# An antibody Fv against the acidic helix of ribosomal protein uL23

A surface crowded with carboxylates is awkward to bind. Each charge that a binder covers gives up water and needs a polar partner in return, while nearby nonpolar groups need a close fit. This site on the large ribosomal subunit protein uL23, from Euryarchaeota, posed both problems: an acidic helix ran into a short loop with an exposed backbone, flanked by lysines and hydrophobic side chains.

Target sequence: MKVKMILKRPVASEKAVLEMEKNVVYFIVDKNARKDEIKDEFEEIYGVKVEKVNTILTFKGEKKAMVRLSDKYKAEDIATKLGIV

Starting antibody Fv: VH: DVQLQESGPSLVKPSQTLSLTCSVTGDSISNRSWSWIRKFPGNRLEYMGYVSSIGITGYNPSLKSRISITRDTSKNQYYLDLNSVTTEDTATYYCANYLLRYWGQGTLVTVSA VL: DIVLTQSPATLSVTPGNSVSLSCRASQSVGTYLHWYQQKSHESPRLLIKYASNRMSGIPSRFRGRGRGTRFRLSINSVETEDFGMYFCQQSKTPIFTFGGGTKLEIK

The two are predicted to dock like this:
Amino acid sequence: MKVKMILKRPVASEKAVLEMEKNVVYFIVDKNARKDEIKDEFEEIYGVKVEKVNTILTFKGEKKAMVRLSDKYKAEDIATKLGIV
Amino acid sequence: DVQLQESGPSLVKPSQTLSLTCSVTGDSISNRSWSWIRKFPGNRLEYMGYVSSIGITGYNPSLKSRISITRDTSKNQYYLDLNSVTTEDTATYYCANYLLRYWGQGTLVTVSA
Amino acid sequence: DIVLTQSPATLSVTPGNSVSLSCRASQSVGTYLHWYQQKSHESPRLLIKYASNRMSGIPSRFRGRGRGTRFRLSINSVETEDFGMYFCQQSKTPIFTFGGGTKLEIK
């Protein structure tokens, strides 16, 4: 079975970097993606536990996901692997 | 289409290491996290552990001193090593993705003198 | 450690009748509870994710419900292809755990 491509790219804005202190990673995701689908794909790719996903629609019409990890994992470690920091 | 296939010995002697390979086709393993699960006689399922795309591993505490899950991205394979097996490790072993949506066919491993 | 207790262990049913399978968790898993079917000599098949979300290709006669510690899988008008083992699985905490299973068999 082919896995759906929901996560598009990480966000490295000033706000996104500051939110890493709260253990949150920002991603642009498929605009039709549900929070549970975003959580699933994030956990599937990175092997971490996602505590919560929030989403907003940007004024450019993209969906931005704010993915908070459980305290066992650090957003910084994922961001480093992604080249954001 | 992503497919998973287990391979390895069907018979292992007590005290030896059980080593299994999961071969993945249809996608690269480097971008996903992968699991091993086993089913004992009597239909009890046990999650054994996983390895992630970024090197994180998680092992069932009941196995953590004996289990190792590794991967070789150049071969698109990942592996299970379970040390010091006993007859209680007789089970059907499955590879699967992290969230357990895609499963291999399973391979029966019997631990017997 | 989250223990999942499934009941009944065995459920005998005549095709055409409806059944309900129970899964209880030792502590809350929210909606992070999933249902699998496993027929003889096959790998487990994910039926329902997150308590109630039926996977693509799963017949509508399968319905899941529940939240927290109490979950049920309903099968309306059981068909002969439905006989086999059913497992619940939690993903609230690593390491994931499975229930002991319910065997659905022909009466």

All structures were computed, and each effect came from comparing predicted interfaces, with nothing measured. Residues are numbered sequentially along each chain, without an antibody numbering scheme.

At the start, heavy S33, S53 and Y50 hydrogen-bonded to the target backbone between E44 and G47. CDR-H3 lay against target D40, E43 and E44, while light K49 and Y50 met target D40. Each variant was built on the working design, the best one so far, and compared with it.

## CDR-H2 and CDR-H3 along the acidic helix

The variant carrying heavy I54F was predicted to bind worse. The CDR-H2 isoleucine had packed against target Y46, I78 and K81, a largely nonpolar patch. A ring could plausibly suit such a surface, but this variant could not be placed on the target with confidence, so no contacts explained the loss.

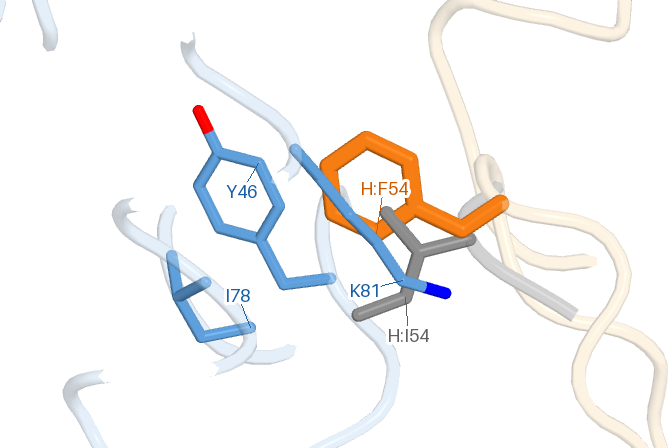
Heavy I54F is shown with target Y46, I78 and K81; in the close-ups, old side chains are gray, new ones orange and target residues blue. In every panel, a dashed line is a polar contact in that particular model; the text counts only contacts that most of the models share.

Heavy Y98F+L99V was expected to be a weaker binder. In CDR-H3, heavy Y98 had rested on target E43, E44 and G47, while heavy L99 touched target D40 and E44 and hydrogen-bonded to E44 through its backbone. The mutations removed a hydroxyl and shortened a side chain. The resulting pose was uncertain, and neither could be blamed alone.

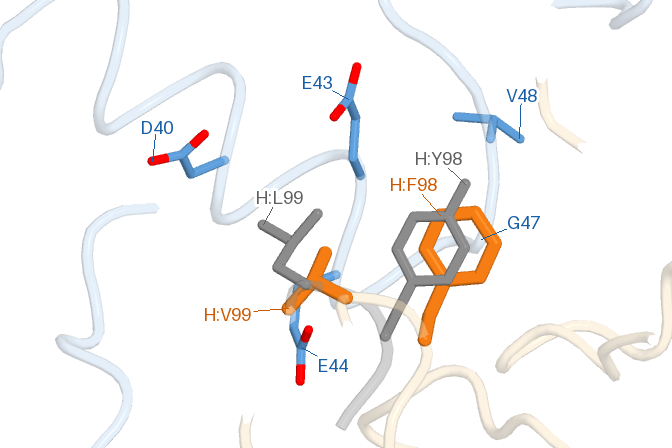
Heavy Y98F+L99V is shown with target D40, E43, E44, G47 and V48.

With heavy N97L + light T93Q, the Fv was predicted to bind far better. The CDR-H3 asparagine had hydrogen-bonded to target E44, whereas leucine only grazed it, and heavy Y98 also lost its packing there. Light position 93, in CDR-L3, made no lasting target contact with either side chain. These contacts did not explain the gain, and the credit could not be divided. Both mutations entered the working design.

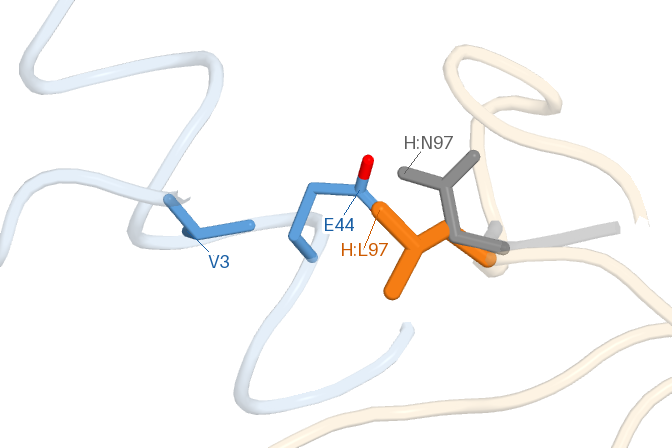
Heavy N97L is shown with target V3 and E44.

Heavy S53T+R101T gave what was expected to be a much weaker binder. Heavy S53 had packed on target I45 and hydrogen-bonded to its backbone, while heavy R101, in CDR-H3, had only brushed target E44. No reliable pose emerged. A branched threonine might have disturbed the backbone contact, or losing a positive charge near the acidic helix might have been costly.

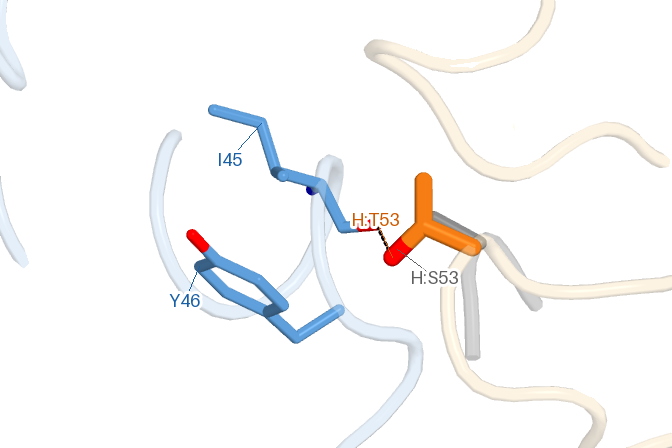
Heavy S53T is shown with target I45 and Y46.

## The light-chain loops and the flanks of the heavy chain

Light S91D was predicted to improve binding. The CDR-L3 serine had by then been only in marginal contact with target K49, but aspartate packed against that lysine and formed a salt bridge. Heavy Y98 also gained packing on target V48 and hydrogen bonds to target Y73 and the G47 backbone. Together these apparently outweighed the repulsion from nearby target E43, and the mutation was kept.

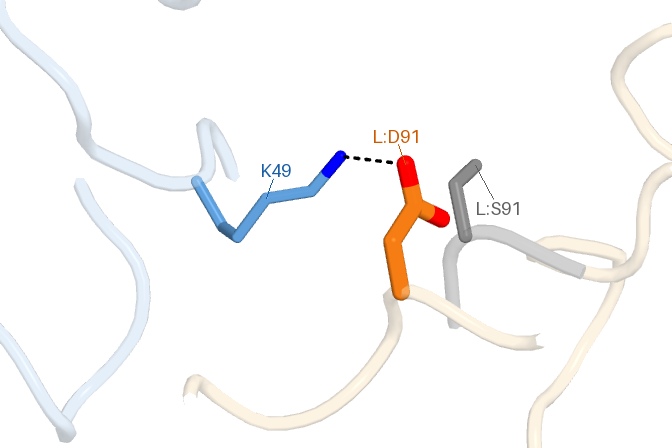
Light S91D is shown with target K49.

For light T31S, predicted binding was about the same. Neither threonine nor serine made steady contact with the target from this CDR-L1 position, so the lost methyl group probably had little to do with the interface. The working design kept threonine.

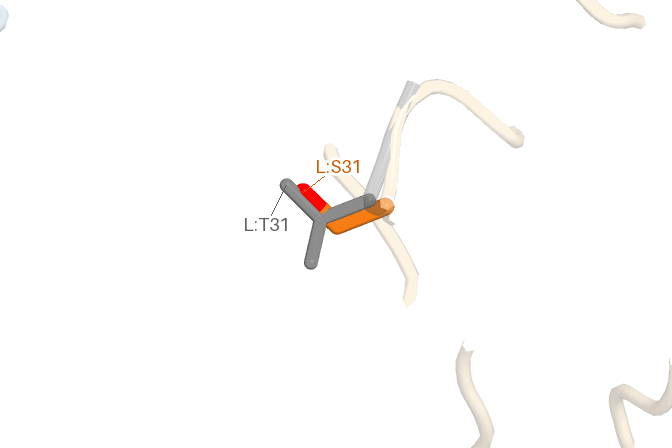
Light T31S is shown, with no target residue near enough to draw.

The heavy S52M+R101I variant was predicted to bind far worse. Heavy S52, in CDR-H2, had lightly touched target Y46 and G47, and heavy R101 now formed a salt bridge with target D40 in the working design. The variant had no dependable pose. Crowding by methionine and loss of the charge pair were both plausible causes.

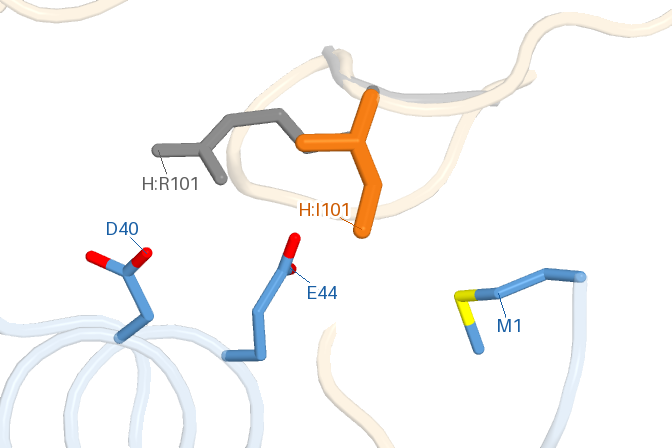
Heavy R101I is shown with target M1, D40 and E44, with the variant laid onto the earlier design's pose.

Heavy G58F left the expected binding strength roughly unchanged. Neither residue at this CDR-H2 position held a contact with the target. Elsewhere, heavy Y98 traded its hydrogen bonds to target G47 and Y73 for one to the V48 backbone, and heavy R32 lost a salt bridge with target E41. These shifts brought no net benefit, and glycine stayed.

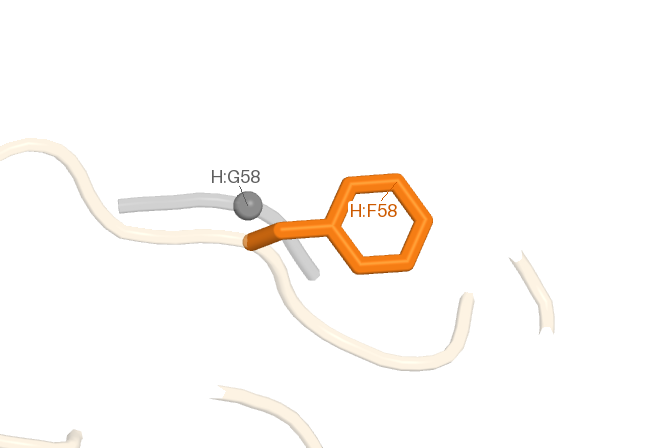
Heavy G58F is shown, with no target residue within drawing range.

## Around the end of the helix and the G47 loop

Heavy L99I was expected to make a far weaker binder. Leucine had packed on target E43 and E44 and hydrogen-bonded to E44 through its backbone; isoleucine kept only the E44 packing. Heavy Y98 lost its own backbone bond to target E44 and its packing on V48. Heavy R32 switched its salt bridge from target E41 to E44, and heavy S52 settled against target Y46, without making up the loss.

Isoleucine, like the valine tried earlier, branches at the beta carbon, right beside the main chain. That shape may have kept CDR-H3 from presenting its backbone to the glutamate.

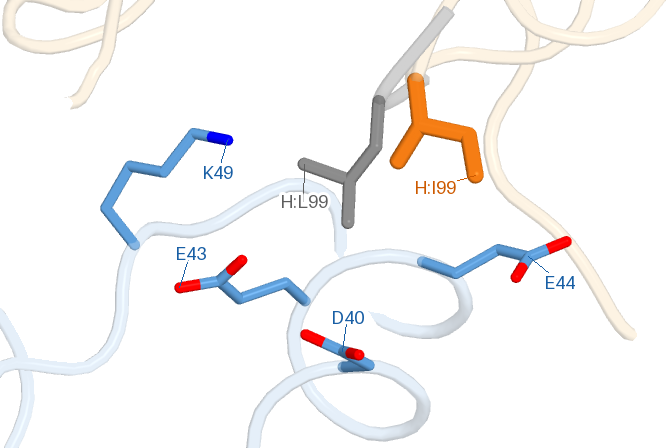
Heavy L99I is shown with target D40, E43, E44 and K49.

Heavy I54F, made again on the current working design, was predicted to bind better. Phenylalanine retained the contacts with target Y46 and K81 and reached L82 in place of I78. Heavy Y98 lost hydrogen bonds to target G47 and Y73, and light D91 lost its packing on target K49.

The ring probably suited the aromatic and aliphatic surface of this patch. Since the same mutation had fared worse in the starting design, its value seemed to depend on the mutations adopted in between. It was carried forward.

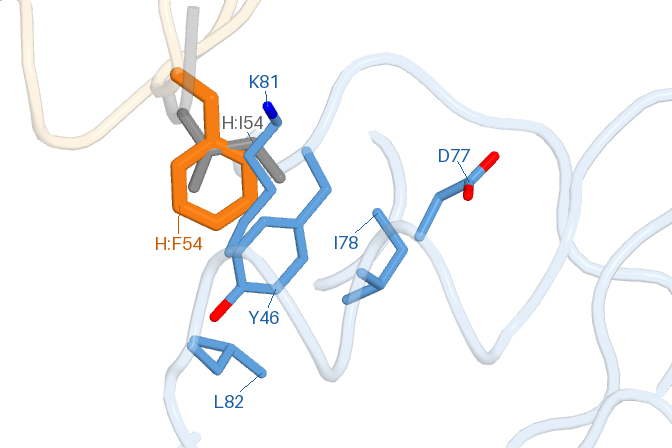
Heavy I54F is shown with target Y46, D77, I78, K81 and L82.

Heavy L100P + light Y32D produced what was expected to be a stronger binder. Heavy position 100, in CDR-H3, had no stable target contact before or after. In CDR-L1, light Y32 had packed on and hydrogen-bonded to target K39, which aspartate scarcely reached. New hydrogen bonds joined heavy Y98 and Y102 to the backbones of target V48 and M1, respectively. Proline may have steadied CDR-H3, or aspartate may have suited the nearby lysines, but their effects were not separated. Both joined the working design.

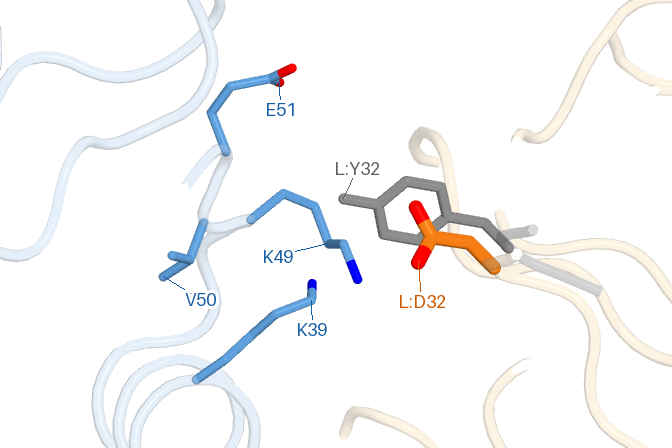
Light Y32D is shown with target K39, K49, V50 and E51.

Predicted binding became much worse with heavy S52Y. Where serine had just skimmed target Y46 and G47, tyrosine packed on G47 and hydrogen-bonded to its backbone. However, heavy S33 lost its bond to that backbone, heavy Y98 left target E43, and heavy V2 left target M1. The large side chain seemed to win its contacts by displacing others, consistent with the earlier variant carrying methionine here.

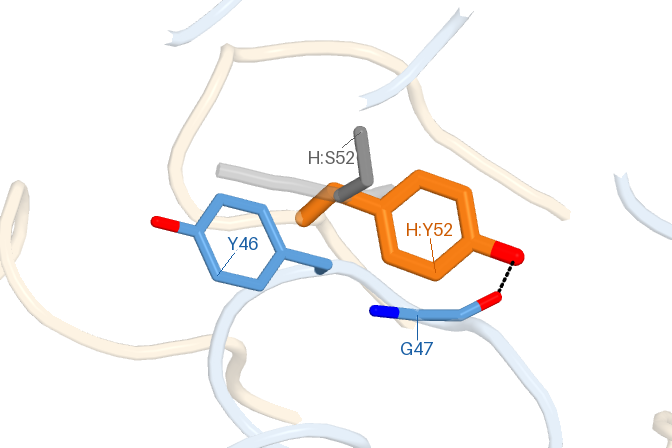
Heavy S52Y is shown with target Y46 and G47.

## CDR-L2, CDR-L3 and the heavy-chain loop tips

Light Y50L+P94L was predicted to bind about as well as the working design. The CDR-L2 tyrosine had covered target D36, K39 and D40 and hydrogen-bonded to D40, whereas leucine touched only D36. In CDR-L3, light position 94 remained at the fringe of target K72 and Y73 and lost a faint contact with K49. Heavy S53 also stopped packing on target I45. These losses had surprisingly little net effect, and the pair was not adopted.

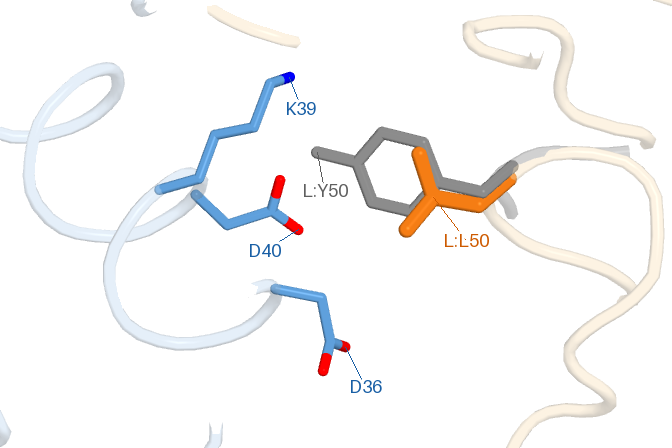
Light Y50L is shown with target D36, K39 and D40.

Heavy S53Y+L97N was expected to be neither a stronger nor a weaker binder. Tyrosine gave up the serine's hydrogen bonds to target I45 but packed on I45 and Y46, while heavy S33 gained a backbone bond to I45. Asparagine touched target M1 and E44, as leucine had. Other contacts shifted both ways, so gains may have offset losses. The pair was set aside, though it cautioned against crediting the earlier large gain to heavy L97 alone.

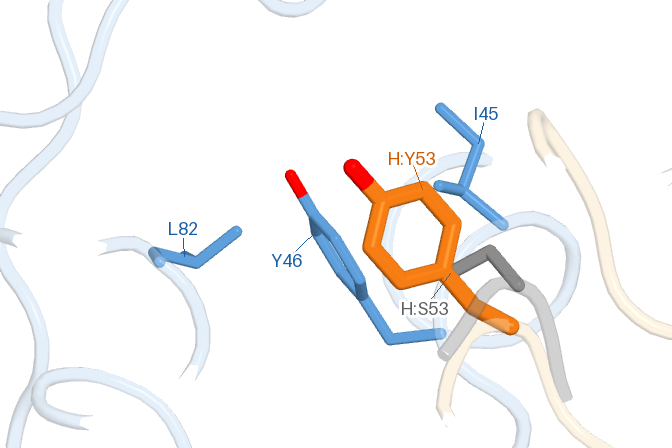
Heavy S53Y is shown with target I45, Y46 and L82.

Light P94G made no appreciable difference to predicted binding. Proline had barely reached target K49, K72 and Y73, and glycine held no contact. As with leucine here, the result suggested a tolerant edge position. Proline was retained.

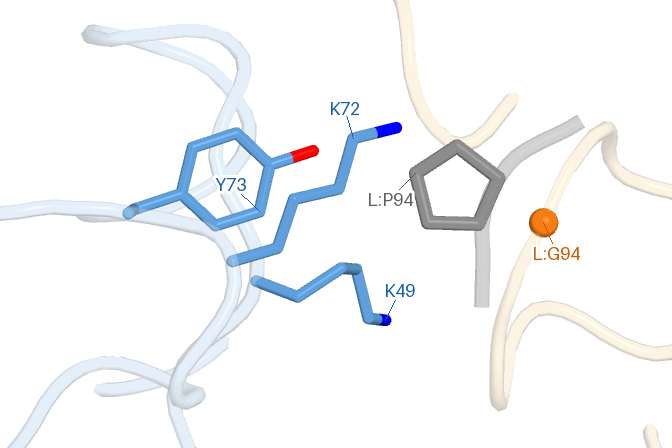
Light P94G is shown with target K49, K72 and Y73.

With heavy L97F, the Fv was expected to bind about equally well. The ring added target V3 to leucine's contacts with M1 and E44, but heavy V2 lost its packing on target M1 and heavy Y102 its hydrogen bond there. The extra bulk apparently exchanged one set of contacts for another, and leucine stayed.

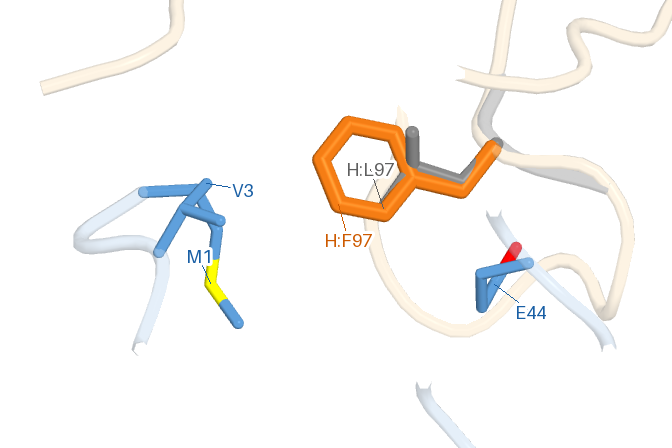
Heavy L97F is shown with target M1, V3 and E44.

Light Y50R was predicted to bind much as before. Arginine formed salt bridges with target D36 and D40 and still packed on D36, but gave up tyrosine's packing on K39 and D40. Exposed charge pairs often barely repay the water they displace, and light K49 already paired with these aspartates, which may explain the lack of gain. Tyrosine remained.

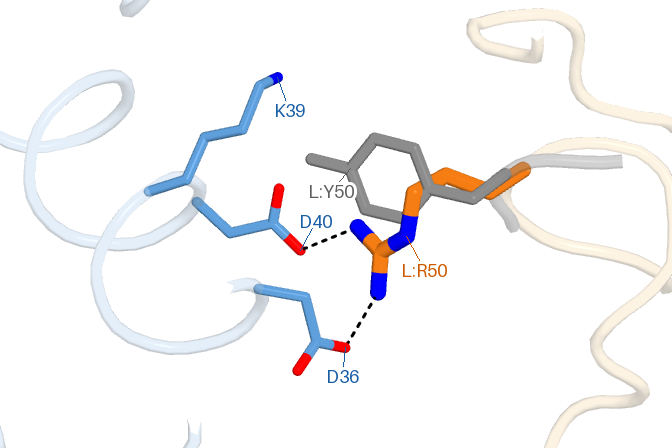
Light Y50R is shown with target D36, K39 and D40.

## The whole interface

The best design carried heavy I54F+N97L+L100P and light Y32D+S91D+T93Q. It had a confidently modelled interface and was predicted to bind far better than the starting Fv.

Final sequence: VH: DVQLQESGPSLVKPSQTLSLTCSVTGDSISNRSWSWIRKFPGNRLEYMGYVSSFGITGYNPSLKSRISITRDTSKNQYYLDLNSVTTEDTATYYCALYLPRYWGQGTLVTVSA VL: DIVLTQSPATLSVTPGNSVSLSCRASQSVGTDLHWYQQKSHESPRLLIKYASNRMSGIPSRFRGRGRGTRFRLSINSVETEDFGMYFCQQDKQPIFTFGGGTKLEIK

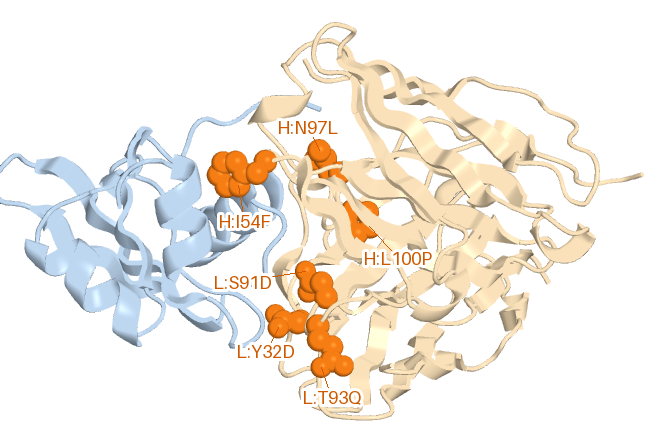
The final complex is shown with the target in pale blue, the binder in pale orange and side chains that differ from the start as orange spheres.

The predictions favored a binder that closely followed the target from E43 to V48. Heavy S33 and S53 supplied hydrogen bonds to its backbone, while heavy Y98 and L99 packed against the glutamates and offered their own backbone to target E44. Beside this core, an aromatic residue at heavy 54 suited target Y46, K81 and L82, though only in the later background. Heavy V2, L97 and Y102 covered target M1.

Among the charges, the predictions favored aspartate at light 91 opposite target K49, and positive residues at light 49 and heavy 101 facing the target aspartates. The case for heavy R101 was indirect, since it was only ever replaced alongside another mutation. Light 31, 50 and 94 and heavy 58 and 97 tolerated the alternatives tried.

The changes to avoid, according to the predictions, were beta branching at heavy 99 and bulk at heavy 52. New contacts were of little value when they came at the expense of the backbone hydrogen bonds around target E44 and G47.